Side-chain edits in a minibinder against a Streptomyces Knr4/Smi1-like protein

The starting design was an 80-residue minibinder that sat against a Knr4/Smi1-like domain-containing protein from Streptomyces, mainly using its first helix, its second strand and its C-terminal loop. All structures and outcomes were computed rather than measured, with each edit's effect inferred from the predicted interface.

Target sequence: MPREIQPGAAPDAVDELMRICPPPAGAGRSVEWDAVERELGRALPADYKRLVEAYGGGVFAGELWLLEPGCPEPMYDLVAQSAERAEILADLWEAGEEKPAELADGDAGLVPWAYVEGSGHVLYWLVRPGVAPEDWTVILNEGRGPLWEAHPVPCGRFLLDVVAGTTTSYYFTDRDDVVDPEERTRFRPNAEIIRRR

Starting binder sequence: MEYIVRRKESGEEMKHEDRIEVYKLLKSAGLEPNYISKALIVVEIKSEEDKEKVEKLVDEFAKMDIEAILKETKGFLDLM

Modelled complex:
């Protein structure tokens, strides 16, 4: 079914995502965002909060795993991964990997918001001093090497572009021969994948 | 198919120094870890040569009370 953009308007990225990849019935959740933000030590972007409230955590397009707060599996928990990724990146840099140019000043930070299942690529927000969360952009670190791919878009737009098949990311653009087109617009919530304890 | 490199006491975090040493040993052997956490490092095995490279490191890992376990996984959930 072809995608259409209505004439004369650029739709909100999260609204458009929900149109082409509707959240499953019962998927949404309430989140105590003040508590999450206090634990992280920073505010989070509104588009991310809308994604989590509409979908929860889970897998888009068979591969892109949106992190959520309070996931029982620490690998897919937003808060746990924020802390762990910071420590692991520091270890890799100590071991000789180069920092991305976007961190050259040492003032910018990284907060993970999604993983690419199977490959181990990590999607971060690039967090700069004085930049409000709604203006944070995406940077991807490949799972297998020192390479980084910066995208000057918020996470909601990045995710929409992956699901819609319009992304320019090297790590997502050559997947039509591997990914079923119907799978590209599917979401599987954590409740179907991760067992509760 | 993956090797899971972890402490012998399952679920325990690697010491910071040991994580760095394990990572360096794997990279020097020509392997590319595809997931790294505080508790484990995962190495995708694409060939018998990759498997042999990990097997040659087992004695070095053992000095740090670290083991390498070969496992067939479909994704990161199977590592847990």
């Amino acid at each position: 079914m072809p995608r259409e953009i209505q004439p004369g308007a650029a739709p909100d990225a999260v609204d458009e995502l929900m149109r082409i990849c509707p959240p499953p019935a019962g998927a949404g959740r309430s989140v105590e965002w003040d508590a999450v933000e206090r634990e992280l030590g920073r505010a989070l972007p509104a588009d991310y909060k809308r994604l989590v409230e509409a979908y929860g955590g889970g897998v888009f397009a068979g591969e892109l795993w949106l992190l959520e707060p309070g996931c029982p599996e620490p690998m897919y928990d937003l808060v746990a991964q924020s802390a762990e990724r910071a420590e692991i990146l520091a270890d890799l840099w100590e071991a000789g990997e180069e920092k991305p140019a976007e961190l050259a000043d040492g003032d910018a930070g990284l907060v993970p918001w999604a993983y690419v299942e199977g490959s181990g690529h990590v999607l971060y927000w690039l967090v700069r001093p004085g930049v409000a969360p709604e203006d944070w952009t995406v940077i991807l670190n490949e799972g297998r090497g020192p390479l980084w791919e910066a995208h000057p878009v918020p996470c909601g737009r990045f995710l929409l572009d992956v699901v819609a098949g319009t992304t320019t990311s090297y790590y997502f653009t050559d997947r039509d021969d591997v990914v079923d087109p119907e799978e590209r617009t599917r979401f599987r919530p954590n409740a179907e994948i991760i067992r509760r304890r | 198919m993956e090797y899971i490199v972890r402490r012998k006491e399952s679920g325990e975090e690697m010491k910071h120094e040991d994580r760095i040493e394990v990572y360096k040993l794997l990279k020097s052997a020509g392997l590319e870890p595809n997931y790294i956490s505080k508790a484990l490092i995962v190495v995708e095995i694409k060939s018998e040569e990759d498997k042999e490279k990990v097997e040659k490191l087992v004695d070095e890992f053992a000095k740090m009370d670290i083991e390498a376990i070969l496992k067939e996984t479909k994704g990161f959930l199977d590592l847990m």

The binder's first helix lay along a target helix, with H16 and R19 meeting acidic side chains and I20, Y23 and K24 gathered around target A95. Binder I36, in the second strand, and K38, just beyond it, met the same target helix. In the binder's C-terminal loop, F76, L77 and M80 covered a patch that included target W65, M75 and Y76.

1. The I20Y/I36M variant was predicted to bind less tightly than the starting design, which remained the current lead. Binder I20 had rested against target D91, E94 and A95, while binder I36 had touched target I88 and hydrogen-bonded through its backbone to R85. The variant could not be placed reliably. A bulky tyrosine or a flexible methionine may have fitted less well than isoleucine, but their effects could not be separated.

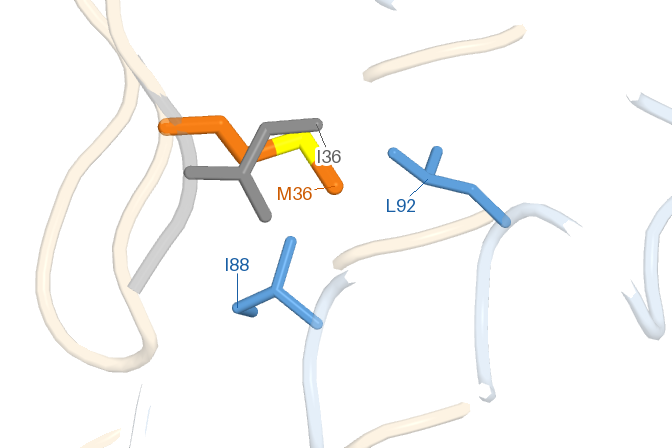
I36M is shown near target I88 and L92, with the old side chain gray, the new one orange and target residues blue. The close-ups each come from a single predicted structure, whose polar contacts are dashed; only those that persist from model to model count as bonds in the text.

2. The Y23Q/K27E mutant looked like a large step backward in the prediction and was dropped. On the binder's first helix, Y23 had covered target L92 and A95 and hydrogen-bonded to E97, whereas K27 had no steady partner. The mutant's position on the target was uncertain. Losing the aromatic ring could have been costly, as could adding a negative charge near an acidic surface.

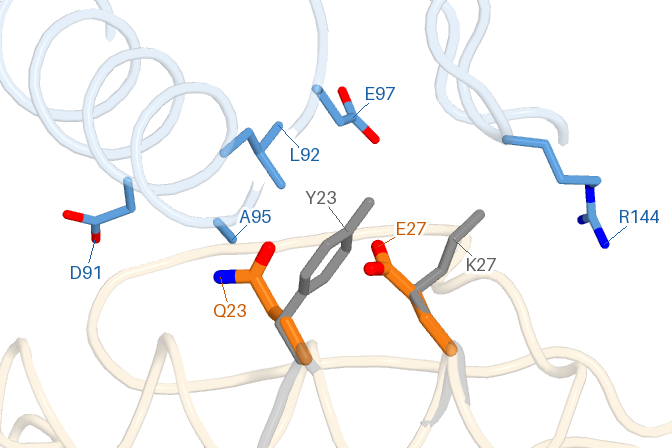
Y23Q/K27E is laid onto the earlier design's pose, beside target D91, L92, A95, E97 and R144.

3. Introduced into the current lead, E44A/G75F was a major setback for predicted binding and was not kept. Binder E44, in the third strand, had formed a salt bridge with target R144, and binder G75, in the C-terminal loop, had grazed target E117. No dependable arrangement emerged for the variant. Alanine could not supply the bridge, and phenylalanine may have restricted a loop that relied on glycine's flexibility, so either edit might have been responsible.

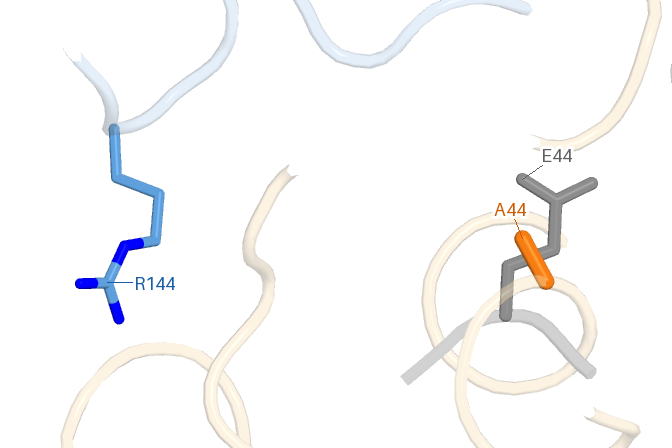
E44A is shown with target R144.

4. The T73V/F76M variant was predicted to bind more tightly and became the current lead. Binder loop position 73 made no lasting target contact as either residue. Like the phenylalanine before it, binder M76 lay against target M75 and G120 and made a backbone hydrogen bond to E117, although it no longer packed against that residue. Elsewhere, binder E44 lost its salt bridge to target R144. These contacts did not explain the gain, which could be credited only to the pair.

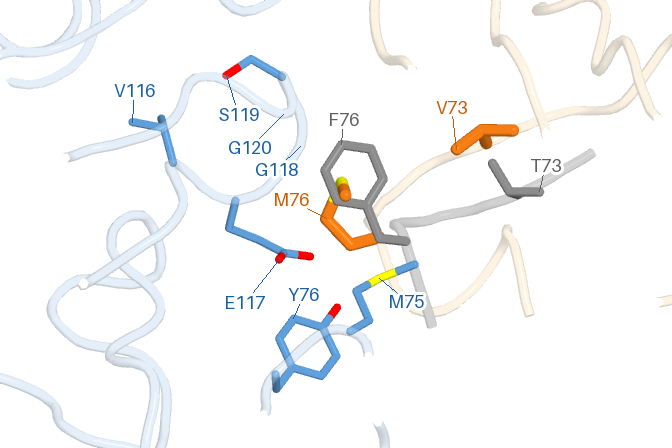
T73V/F76M is shown with target M75, Y76 and the stretch from V116 to G120.

5. The H16R/G75Q mutant looked far worse when modelled and was set aside. Binder H16 had hydrogen-bonded from the first helix to target D91 and E94, while binder G75 had only brushed target E117 and G118. Arginine might seem suited to those acids, but its greater reach may have spoiled the geometry, or the loop may have needed its glycine. The modelled complex was too uncertain to decide.

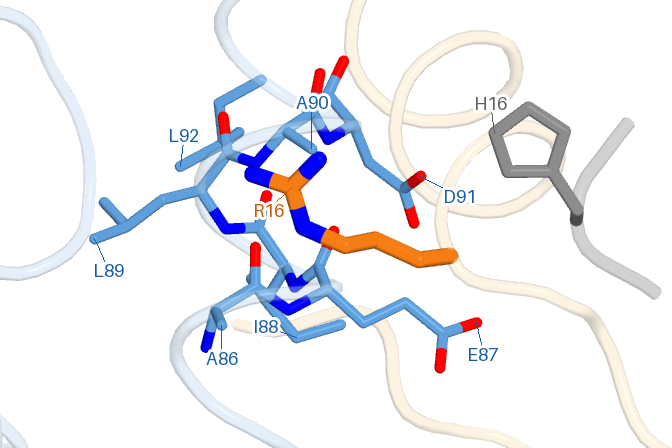
H16R is superimposed on the earlier design's pose, alongside target residues A86 to L92.

6. Placed in the binder's first helix, K24R was a neutral change for predicted binding, so the current lead kept K24. The lysine had leaned on target A95, whereas the arginine hydrogen-bonded to the backbone of target E94. The edit preserved a long, positively charged side chain and apparently exchanged one modest interaction for another.

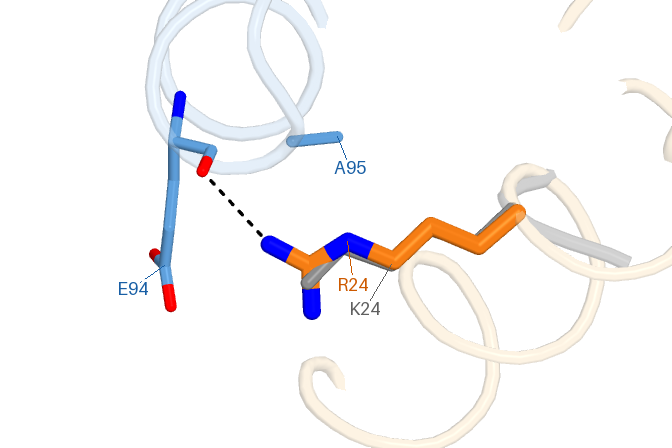
K24R is shown beside target E94 and A95.

7. The K38M variant was predicted to bind far less tightly than the current lead and was discarded. From its loop, binder K38 had lain against target E84 and E87, with a backbone hydrogen bond to the former and a salt bridge to the latter. Methionine is similar in length but uncharged. Although the variant's contacts could not be established, this single edit suggested that the positive charge mattered beside these acids.

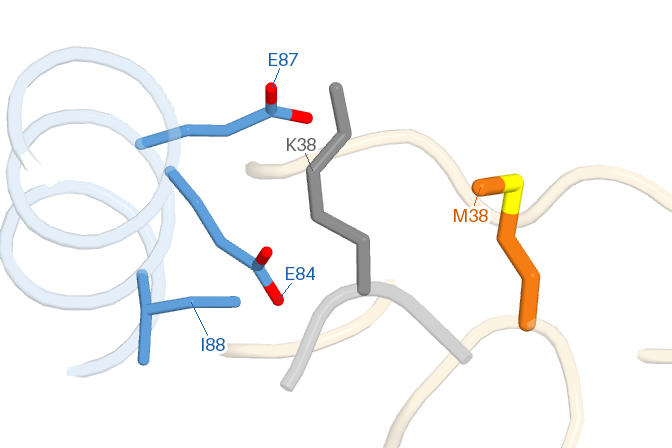
K38M is laid onto the earlier design's pose, near target E84, E87 and I88.

8. The R19W/E32H mutant looked like a large loss in predicted binding and was not carried forward. Binder R19, on the first helix, had formed salt bridges with target E87 and D91 and touched I88. Binder loop residue E32 had only just reached target R144. The mutant had no trustworthy placement. Exchanging arginine for a bulky neutral ring was a plausible cause, although the loss of the acid at position 32 may have contributed.

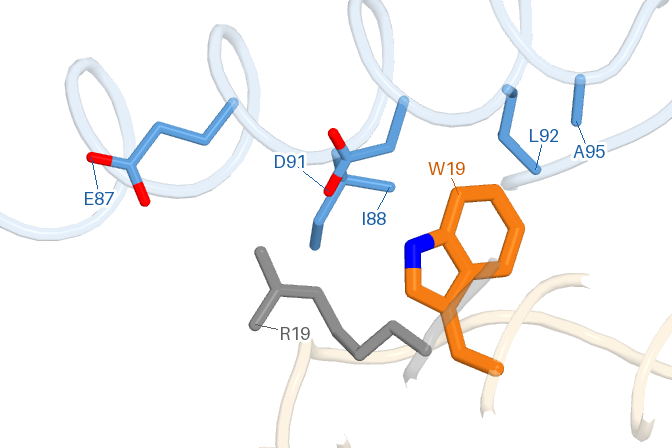
R19W is shown with target E87, I88, D91, L92 and A95.

9. Introduced into the binder's second strand, Y35F was a large improvement for predicted binding, and the variant became the current lead. The tyrosine had made only glancing contacts with target M75, R85, Y115, G120 and G143. Phenylalanine settled against target I88, D91 and L92 and made a backbone hydrogen bond to R85. Removing the hydroxyl probably let the ring occupy a largely nonpolar site without burying a polar group. Neighbouring binder N34 gained contacts with target S119, G143 and R144, while binder R19 and I36 lost contact with target I88, and R19 lost its bridge to target E87.

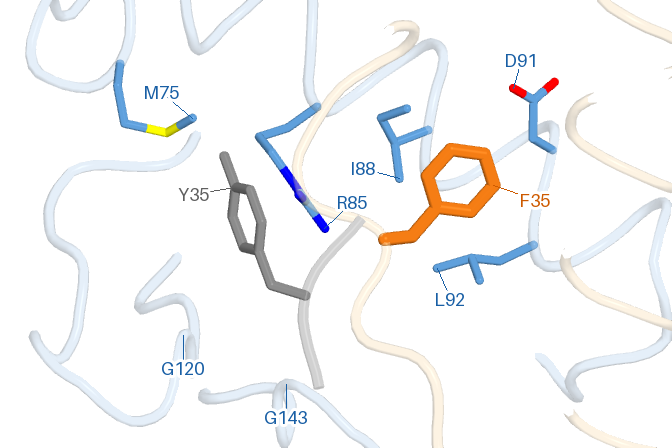
Y35F is shown among target M75, R85, I88, D91, L92, G120 and G143.

10. The F35Q variant was predicted to bind much less tightly than the current lead, which kept F35. The edit removed the ring that had rested on target I88, D91 and L92, and no clear binding arrangement remained. A flexible, polar amide was presumably a poor partner for the isoleucine and leucine there.

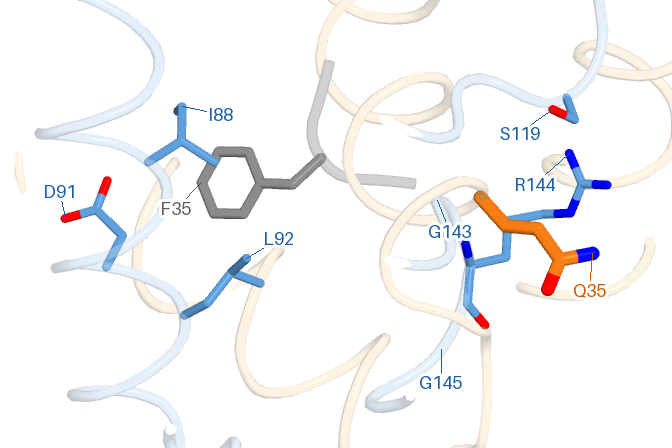
F35Q is overlaid on the earlier design's pose, with target I88, D91, L92, S119 and G143 to G145.

11. The P33Y/F35R mutant looked like a long step backward in the prediction and was rejected. Binder loop position 33 touched the target only lightly before and after. Binder R35 kept the backbone bond to target R85 and the contact with L92, and added a salt bridge to E97 and hydrogen bonds to the G143 and G145 backbones. However, it left target I88 and D91, and binder Y23 lost its hydrogen bond to target E97. The new polar contacts may not have repaid the lost ring packing, though P33Y could have shared the blame.

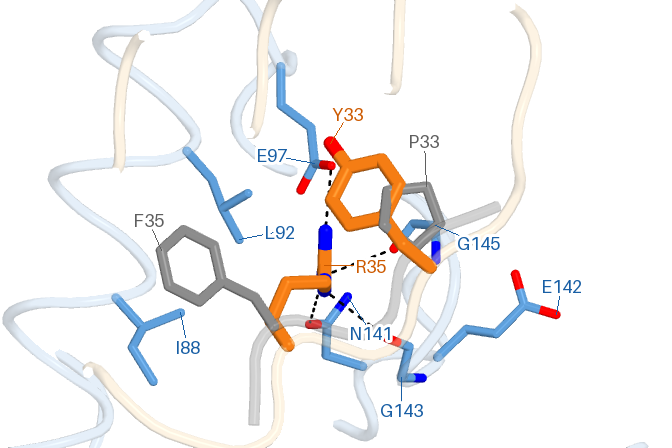
P33Y/F35R is shown with target residues including I88, L92, E97, G143 and G145.

12. Made in the current lead, N34Q/G75Y was a setback for predicted binding and was not retained. Binder N34 had hydrogen-bonded to the backbone of target S119, whereas the longer glutamine bonded to target R144. Binder Y75 pressed against target E117, but nearby binder L77 lost contact with target W65. Either change could have hurt. As in trials 3 and 5, G75 was replaced alongside another residue, so its own importance stayed unproven.

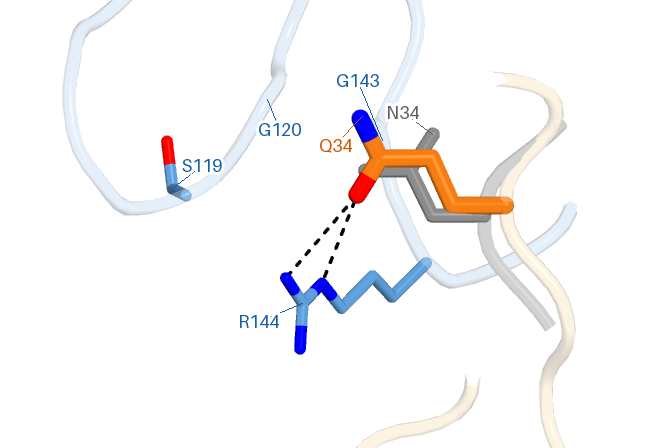
N34Q is shown near target S119, G120, G143 and R144.

13. The E2K/L77F variant was predicted to bind far more tightly and became the current lead. In the binder's C-terminal loop, F77 kept leucine's contacts with target W65 and Y76 and also reached I193, I194 and R197. In the first strand, binder K2 skimmed target G118 and S119, where the glutamate had made no steady contact. Binder Y23 and K27 gained hydrogen bonds to the backbone of target G145, while binder N34 drew away from target G143 and R144. Fuller coverage of a hydrophobic patch was a likely explanation, but the charge reversal might also have helped against this acidic target.

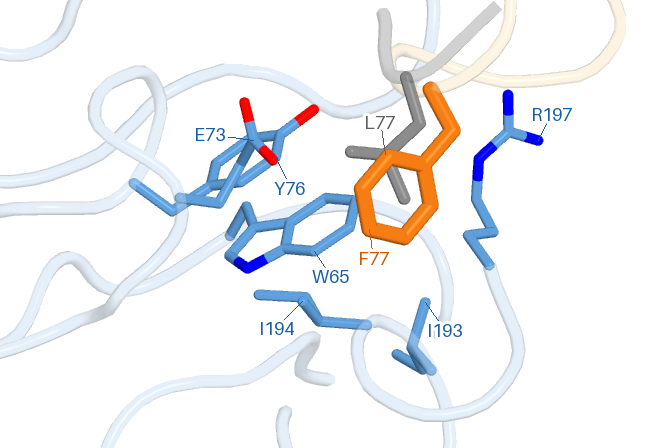
L77F is shown with target W65, E73, Y76, I193, I194 and R197.

14. The K2N/F77W mutant looked much weaker in the prediction, and the current lead stood. Binder N2 lacked lysine's light contacts, and binder W77 retained only target I194 among phenylalanine's partners. Binder Y23 also lost its contacts with target R144 and G145, and binder K27 its salt bridge to target E97. Tryptophan may have been too large for the site, though its effect was not isolated from the loss of charge at position 2.

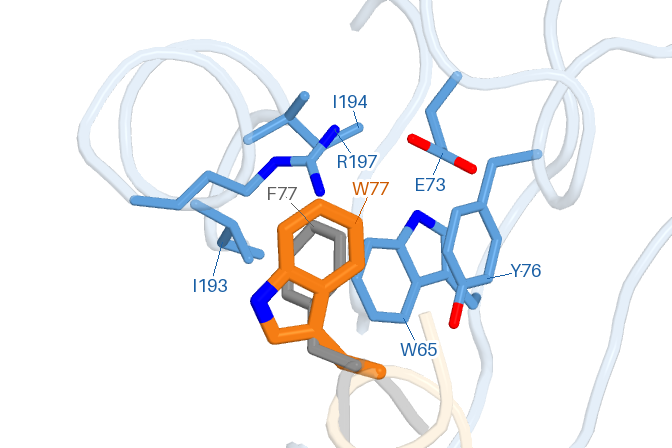
F77W is shown against target W65, E73, Y76, I193, I194 and R197.

15. Introduced into the binder's first helix, I20V was neutral for predicted binding, and I20 stayed. Valine touched target D91, E94 and A95 just as isoleucine had, suggesting that the smaller branched side chain sufficed. Some contacts elsewhere were lost, including that of binder M76 with target W65, and binder E13 approached the like-charged target E87, without a clear net effect.

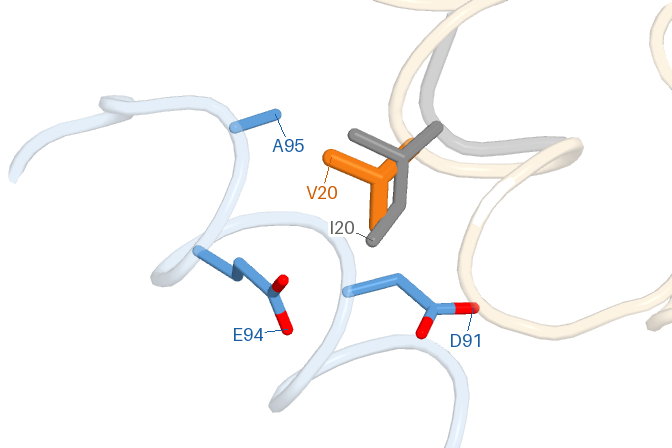
I20V is shown beside target D91, E94 and A95.

The best design overall came from trial 13. It carried E2K/Y35F/T73V/F76M/L77F and was predicted to bind far better than the start, with a confidently modelled interface.

Final binder sequence: MKYIVRRKESGEEMKHEDRIEVYKLLKSAGLEPNFISKALIVVEIKSEEDKEKVEKLVDEFAKMDIEAILKEVKGMFDLM

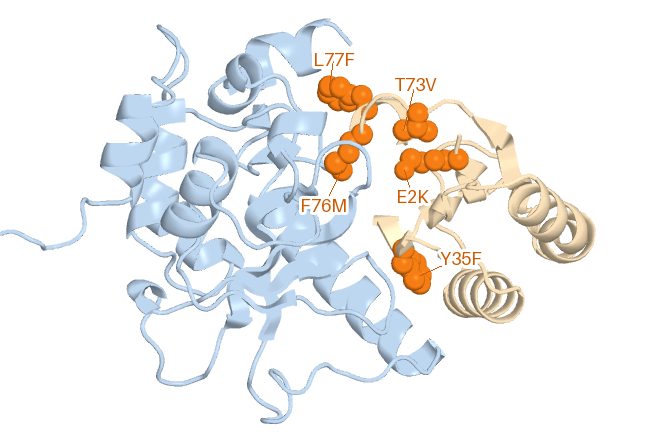
The whole final complex is shown with the target pale blue, the binder pale orange and the side chains that differ from the start as orange spheres.

The predictions favored a binder with well-fitted nonpolar side chains at two sites. Phenylalanine at position 35, against target I88 and L92, had the clearest support. At the patch around target W65, M75, Y76 and I194, the favored designs carried M76 and F77, although each arrived with a second edit. Around these sites, binder H16, R19, K27 and K38 supplied hydrogen bonds or positive charges to the target's acids, Y23 combined ring packing with hydrogen bonding, and N34 bonded to the target's backbone. Binder position 20 accepted isoleucine or valine, and position 24 lysine or arginine.

The predictions argued against a polar side chain at binder position 35 and against removing the charge at 38. Paired edits suggested, less certainly, avoiding tryptophan at 19 or 77 and tyrosine at 20, and leaving binder H16, Y23, N34 and G75 in place.